User: The target is DUF309 domain-containing protein, from unclassified Ignavibacteria, and the binder is a 93-residue minibinder.
Target sequence: MSDDRFDRGIQEFNGGRYFECHDLLEDLWHDTRGRDRLFLQGLIQVSVGFYHFLNCNYKGAASQFTRGLGKLDGYRPSYHGLELDRFTTEVVHWLAMAEEGLRGSVPAFDESGIPKLQPQVPHVSEQTGSVSR
Starting binder sequence: SEEVREKVKIYGSLYLMLKAEYYEKILDVDEEMEEILNSPEGKSPEGLARLRELEEEVERLKKEMKRDASKIVKIMIEDIGKAIIKDIKEANS

Predicted complex (target, then binder):
């Protein structure tokens, strides 16, 4: 994706602004076709899932996480420069928590544990250490 | 104010919940399009015609979604506007 709306949407997602992420990516989705449109839809649904989760709508969160993960599965391990294998694995954990909430068990969570959409990592021999922070 | 912040959360949730119904319908259509694109029929005249029909269906659903979501935004603006006026009066007391 070489569209500024894609990068801005990812920034909103990583900033915890899931409603804004969905809005930006939906705007791009209107102008997109083919495989990229389905990919964007998957990202939008995960973002909406987190919005619902954080508003304690666990039914909506579970529904959107399930549909979004289903779409993104076909784009693993990475697509358009985004690492998706670890990302989707982490979203599965959040889906499980939403399902607990749907069953009446208040999920225990830390918002800082919500996964970020990060660049795909280079080949292992070129990998930089994550501890450089 | 707390009342205004709470209303924003409520209307945001309603807005997305309404759109979720449309997204589920659009997802079903997108899945059919993906199946056609990944099949031998995807390059045939019949497959291309079906893909166009499905794209038109997605566009219709998106228009309906936007129309219905705009009704929620209109109600939100009216309701939050009343709450803001109330907050201003209380803040000036």
């Amino acid at each position: 994706m070489s569209d500024d709306r894609f990068d801005r949407g990812i920034q909103e997602f990583n900033g915890g602004r899931y409603f804004e992420c969905h809005d930006l990516l939906e705007d791009l989705w209107h102008d997109t076709r083919g495989r990229d449109r389905l990919f964007l839809q998957g990202l939008i649904q995960v973002s909406v899932g987190f919005y619902h989760f954080l508003n304690c709508n666990y039914k909506g969160a579970a529904s959107q996480f399930t549909r979004g993960l289903g779409k993104l599965d076909g784009y693993r391990p990475s697509y358009h420069g985004l690492e998706l294998d670890r990302f989707t694995t982490e979203v599965v954990h959040w889906l499980a928590m939403a399902e607990e909430g749907l069953r009446g068990s208040v999920p225990a969570f830390d918002e800082s544990g919500i996964p970020k959409l990060q660049p795909q990592v280079p080949h292992v021999s070129e990998q930089t250490g994550s501890v450089s922070r | 104010s707390e009342e205004v912040r709470e209303k924003v959360k409520i209307y945001g949730s309603l807005y997305l919940m309404l759109k979720a119904e449309y997204y589920e319908k659009i997802l079903d259509v997108d899945e059919e399009m993906e199946e056609i694109l990944n099949s031998p029929e995807g390059k045939s005249p019949e497959g291309l015609a079906r893909l166009r029909e499905l794209e038109e269906e997605v566009e219709r659903l998106k228009k309906e979604m936007k129309r219905d979501a705009s009704k929620i935004v209109k109600i939100m603006i009216e309701d939050i506007g009343k709450a803001i006026i109330k907050d201003i009066k209380e803040a000036n007391s």
None of these binders has been made or tested; the structures and the effects on binding are all computed predictions. The starting design is the first template. S13 is on the binder's helix 1, near the target's Y51, H52 and N57. What does S13Y do?

Model: S13Y is predicted to be harmless, leaving computed binding about where it was. S13 makes only slight contact with those target residues. Y13 rests against the target's N55 and its side chain hydrogen-bonds to N55's backbone. The new contact brings no predicted gain, and the contacts alone don't say why. The template keeps S13.

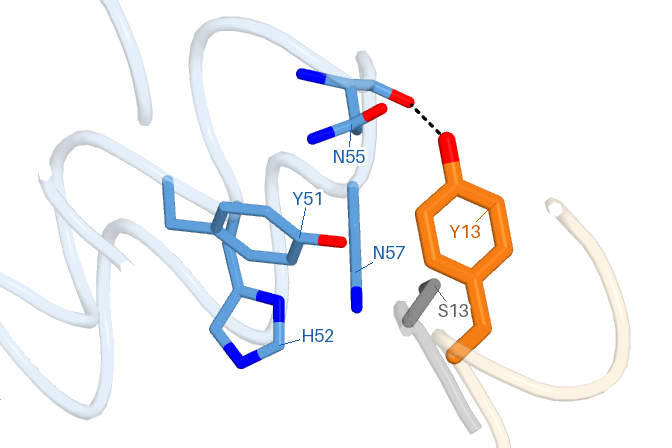
Close-up of S13Y, with the old side chain gray, the new one orange and target residues Y51, H52, N55 and N57 blue. Each close-up shows one of several predicted models, with close polar atoms joined by dashes; only those that persist from model to model count as bonds in the text.

User: M65 is on the binder's helix 2, close to the target's E26. How does M65W fare?

Model: The predicted effect is negative: computed binding goes down. M65 only grazes E26 in the template, and the model finds no reliable placement for W65, so no new contacts can be read. Tryptophan is much larger than methionine, and its bulk may be hard to accommodate here. M65 stays.

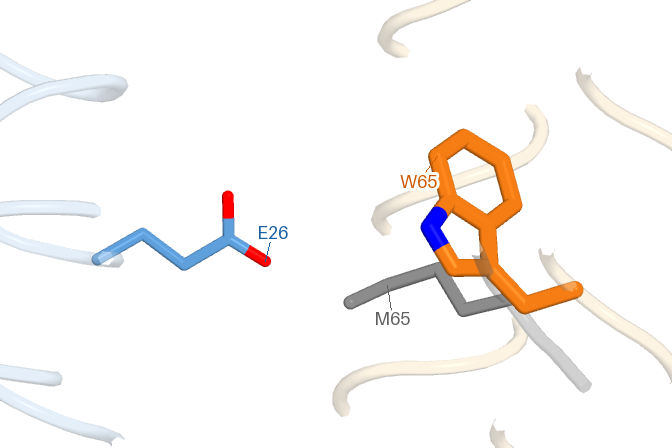
Close-up of M65W, with target residue E26.

User: On helix 1, the binder's L16 lies against the target's F19, H22, V48 and Y51. What happens with L16V?

Model: Predicted affinity decreases. Leucine's side chain nestles among those largely nonpolar and aromatic target residues, whereas the variant's pose is too uncertain to show what V16 touches. Valine is still hydrophobic but smaller, so it probably fills this site less well. The template keeps L16.

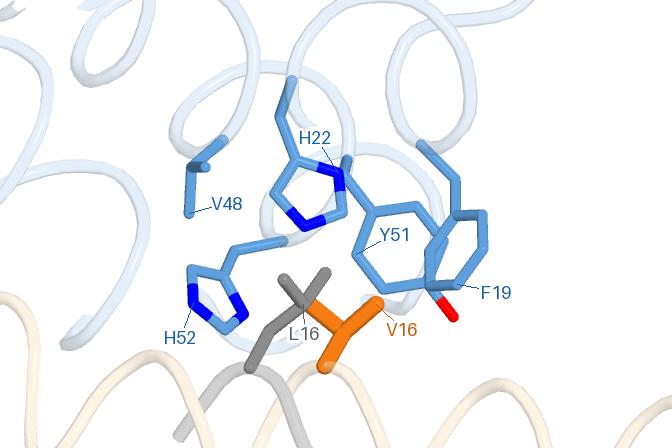
Close-up of L16V, with target residues F19, H22, V48, Y51 and H52.

User: And L16A, at the same position?

Model: L16A is predicted to be very harmful, a much larger loss than a plain decrease. Again the variant has no dependable pose, so the loss can't be traced contact by contact. Alanine has even less side chain than valine to offer F19, V48 and Y51 on the target, which may be why the drop is so steep. L16 remains in the template.

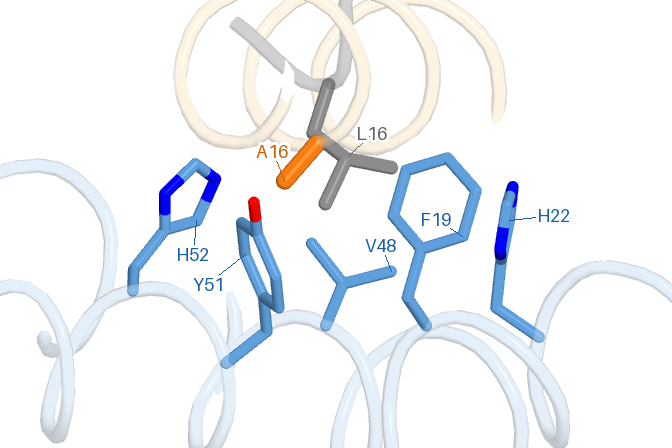
Close-up of L16A, the variant laid onto the earlier design's pose, with target residues F19, H22, V48, Y51 and H52.

User: Further along helix 1, the binder's L27 packs against the target's Q41 and K71. What is the effect of L27Q?

Model: Computed binding goes up, and L27Q joins the template. Q27 still lies against K71 and now hydrogen-bonds to it, so a polar side chain may suit this polar, charged neighborhood better than leucine. The model also shows changes elsewhere: the binder's Y23 gains a backbone hydrogen bond to the target's Q41, E55 a salt bridge with R37, and M65 contact with W29. These may contribute too.

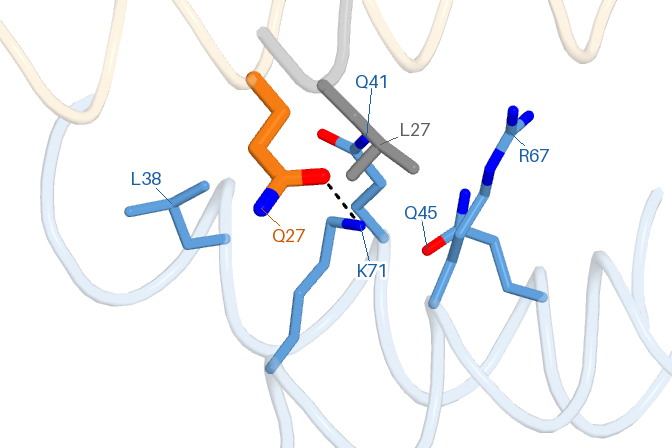
Close-up of L27Q, with target residues L38, Q41, Q45, R67 and K71.

User: In the template with Q27, the binder's Y23 hydrogen-bonds to the target's E26 and packs against E26, W29, Q41 and I44. What does Y23Q do?

Model: Y23Q is predicted to be harmful. Q23 keeps the hydrogen bond to E26 and the backbone hydrogen bond to Q41, but the packing of the tyrosine ring is gone, and the binder's M65 also loses its contact with W29. Since the polar contacts survive, the missing aromatic surface is the likelier cause. Y23 stays.

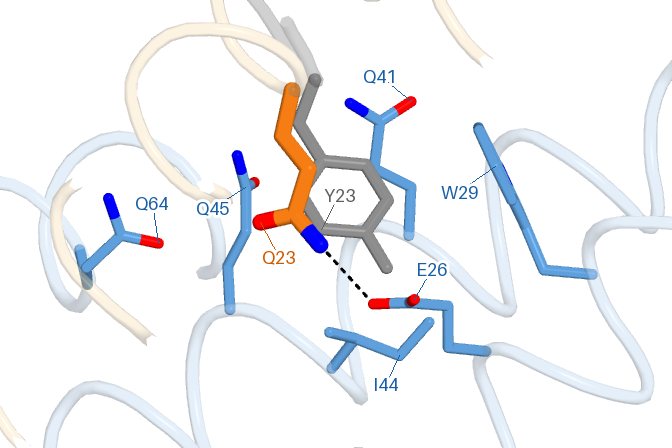
Close-up of Y23Q, with target residues E26, W29, Q41, I44, Q45 and Q64.

User: Back at position 16, where the template's leucine now also touches the target's H52, what about L16K?

Model: There is a large predicted loss. The model gives no trustworthy pose for K16, so its contacts are unknown. Lysine is long enough to reach across the site, but it carries a positive charge, which is probably costly to bury among F19, V48 and Y51. The template still has L16.

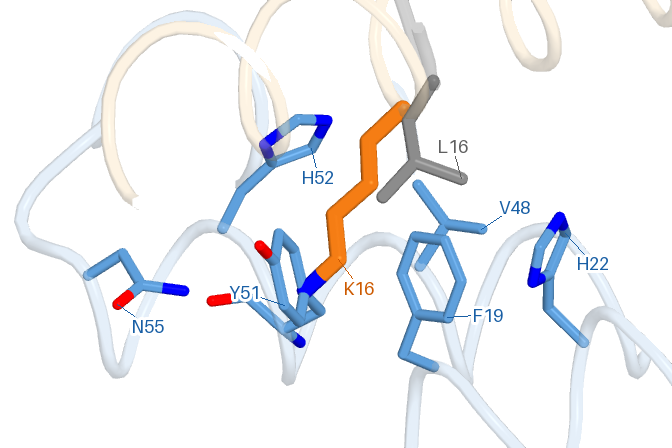
Close-up of L16K, the variant laid onto the earlier design's pose, with target residues F19, H22, V48, Y51, H52 and N55.

User: The binder's A20, also on helix 1, sits lightly beside the target's Q64 and R67. How does A20V compare?

Model: The predicted effect is negative. V20 still makes only glancing contact with Q64, and the slight touch on R67 disappears. So small a change in contacts doesn't explain the decrease. Valine's extra bulk may be unwelcome here, but that is a guess. A20 is kept.

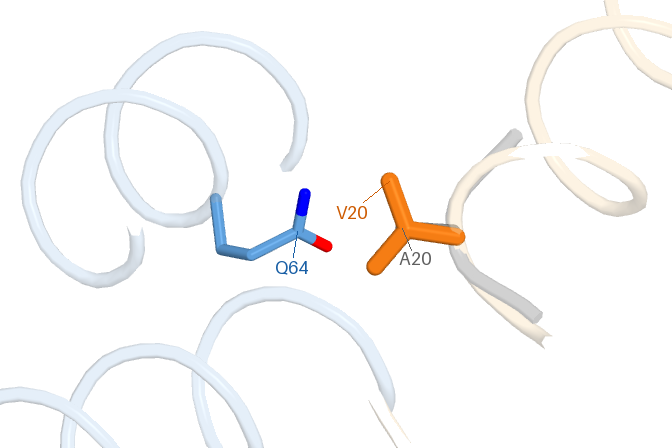
Close-up of A20V, with target residue Q64.

User: What does L16R do to the template?

Model: Predicted affinity decreases sharply. As with lysine, the modelled pose is not dependable enough to assign contacts to R16. Arginine is big but charged, which suggests that size alone is not enough at this mostly hydrophobic site. L16 stays in place.

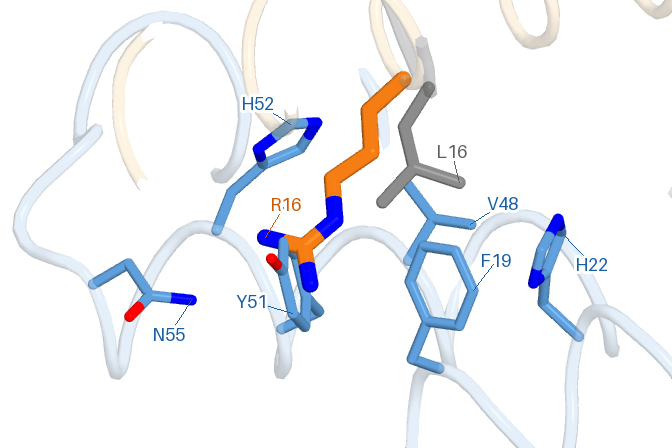
Close-up of L16R, the variant laid onto the earlier design's pose, with target residues F19, H22, V48, Y51, H52 and N55.

User: And Y23S, which puts a much smaller polar residue where the template has tyrosine?

Model: Y23S is predicted to be strongly harmful, more so than Y23Q. S23 keeps no lasting contact with the target: the packing against W29, Q41 and I44 goes, and so do the hydrogen bonds to E26 and Q41. The salt bridge between the binder's E55 and the target's R37 is lost as well. Serine is probably too small to replace what tyrosine does here. The template keeps Y23.

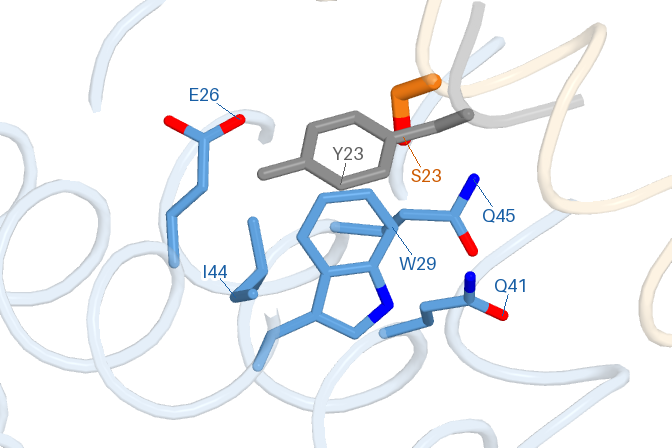
Close-up of Y23S, with target residues E26, W29, Q41, I44 and Q45.

User: What is the outcome of L16F?

Model: A predicted gain, so L16F is carried forward alongside L27Q. F16 packs against the same target residues as leucine did, F19, H22, V48, Y51 and H52, and its backbone adds a hydrogen bond to Q64. A larger, aromatic side chain probably fills this site better. Nearby, the binder's A20 and E21 both engage R67, while Y15 loses its contact with F19 and Y23 gives up some of its own, so the gain comes with trade-offs.

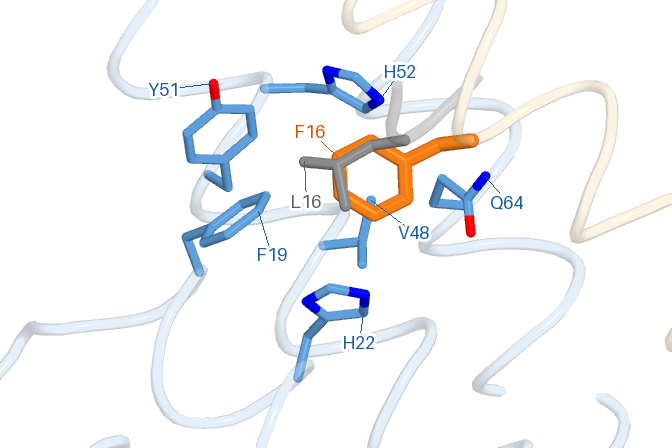
Close-up of L16F, with target residues F19, H22, V48, Y51, H52 and Q64.

User: In the template that now carries F16, Q27 rests against the target's L38. What does Q27L do, restoring the original leucine?

Model: Computed binding goes down by a large margin. That is surprising from the contacts alone, because L27 touches L38, Q41 and K71, more of the target than Q27 does. The contacts therefore don't account for the loss. It does agree with L27Q, though: glutamine is favored over leucine both before and after L16F. Q27 stays.

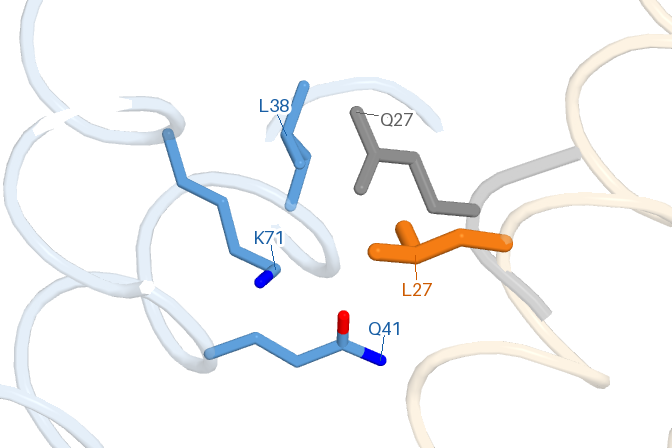
Close-up of Q27L, with target residues L38, Q41 and K71.

User: The binder's E24, on helix 1, forms salt bridges with the target's R67 and K71. How does E24F do?

Model: E24F is predicted to be very harmful. The model can't place F24 with confidence, but phenylalanine has no charge and cannot form salt bridges with R67 and K71. Losing that charge pairing is the likely reason. E24 is retained.

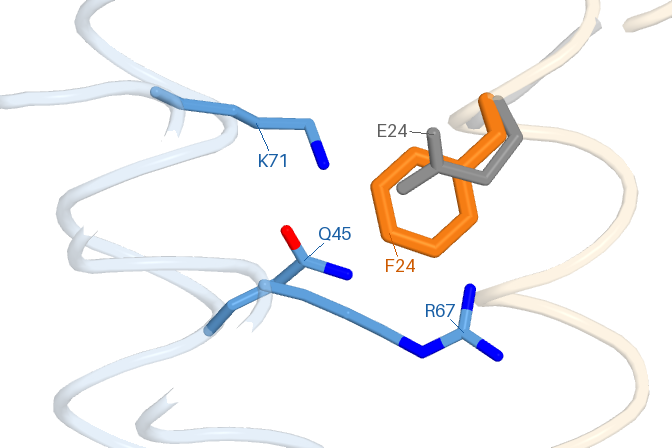
Close-up of E24F, the variant laid onto the earlier design's pose, with target residues Q45, R67 and K71.

User: M17, on the same helix, just brushes the target's Q64. What about M17E?

Model: The predicted effect is positive, and M17E enters the template with L27Q and L16F. E17 hydrogen-bonds to the target's S63 and Q64 and forms a salt bridge with R67. A negative charge beside a positive one, where methionine did little, is a plausible source of the gain.

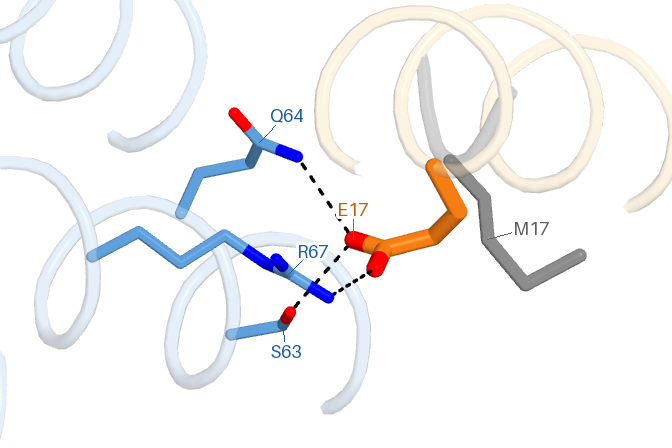
Close-up of M17E, with target residues S63, Q64 and R67.

User: On helix 2, the binder's K62 packs against the target's W29 and H30, hydrogen-bonds to H30's backbone and sits near the like-charged R37. What does K62Y change?

Model: Very little: predicted affinity is essentially unchanged. Y62 still packs against W29 and H30 and no longer puts a positive charge near R37, but it loses the hydrogen bond. Other contacts shift too, with the binder's E59 and K66 gaining partners while E21 loses its salt bridge with R67. These gains and losses may roughly cancel. The template keeps K62.

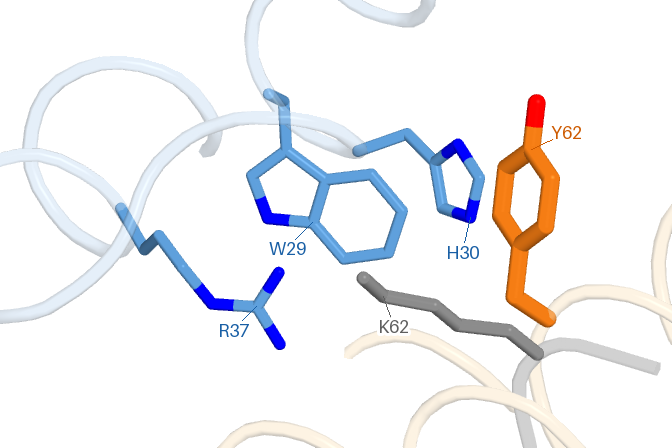
Close-up of K62Y, with target residues W29, H30 and R37.

User: I84 is on helix 2, with no lasting contact with the target. What does I84T do?

Model: I84T is predicted to be neutral. T84 has no lasting target contact either, so a swap from hydrophobic to polar here probably has little bearing on the interface. I84 remains.

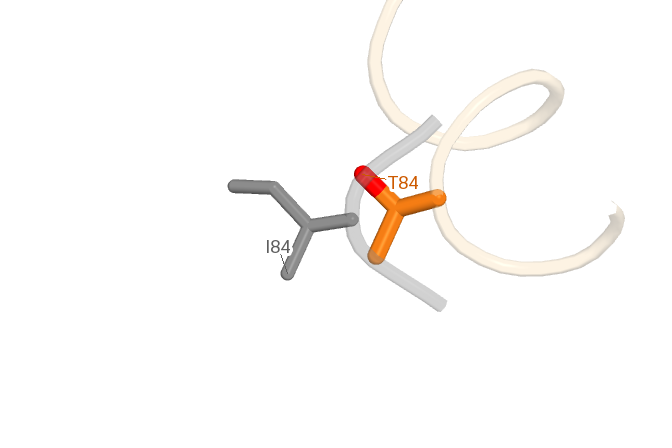
Close-up of I84T, with no target residue close enough to be drawn.

User: Which design is best overall, and what does this target want from a binder?

Model: The best is the starting design with L16F, M17E and L27Q, and its predicted gain over the start is large.
Final binder sequence: SEEVREKVKIYGSLYFELKAEYYEKIQDVDEEMEEILNSPEGKSPEGLARLRELEEEVERLKKEMKRDASKIVKIMIEDIGKAIIKDIKEANS

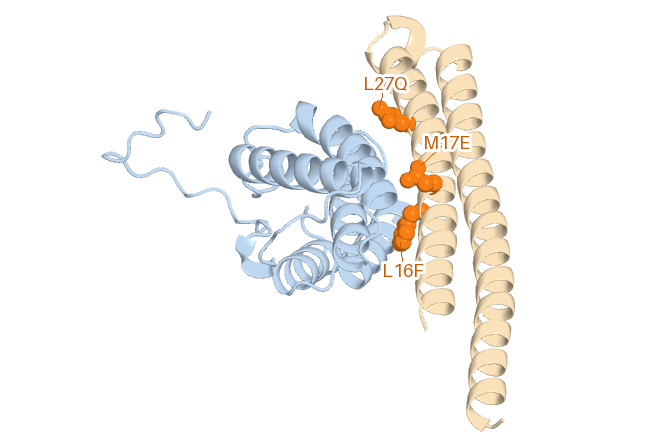
The whole final complex, with the target pale blue, the binder pale orange and the side chains that differ from the start as orange spheres.

The predictions favor a binder whose helix 1 carries most of the interface. Position 16 wants a large hydrophobic side chain against the target's F19, H22, V48, Y51 and H52: phenylalanine is favored over leucine, valine and alanine do worse, and lysine or arginine should be avoided. Position 23 wants tyrosine, which combines aromatic packing near W29 and I44 with a hydrogen bond to E26; glutamine keeps the polar part only, and serine keeps neither.

The target's R67 and K71 call for acidic partners. Glutamate is favored over methionine at position 17 and over phenylalanine at position 24. In the final model, the binder's E21, D30, E34 and E55 also pair with target arginines, and K19 pairs with E26, but no mutation tests those positions. At position 27, glutamine is favored over leucine, for reasons the contacts leave unclear.

Extra bulk is not a safe bet: valine at position 20 and tryptophan at position 65 are both predicted to hurt. Positions 13, 62 and 84 tolerate the single changes tried there, so they look less promising for large gains, though other side chains remain untested.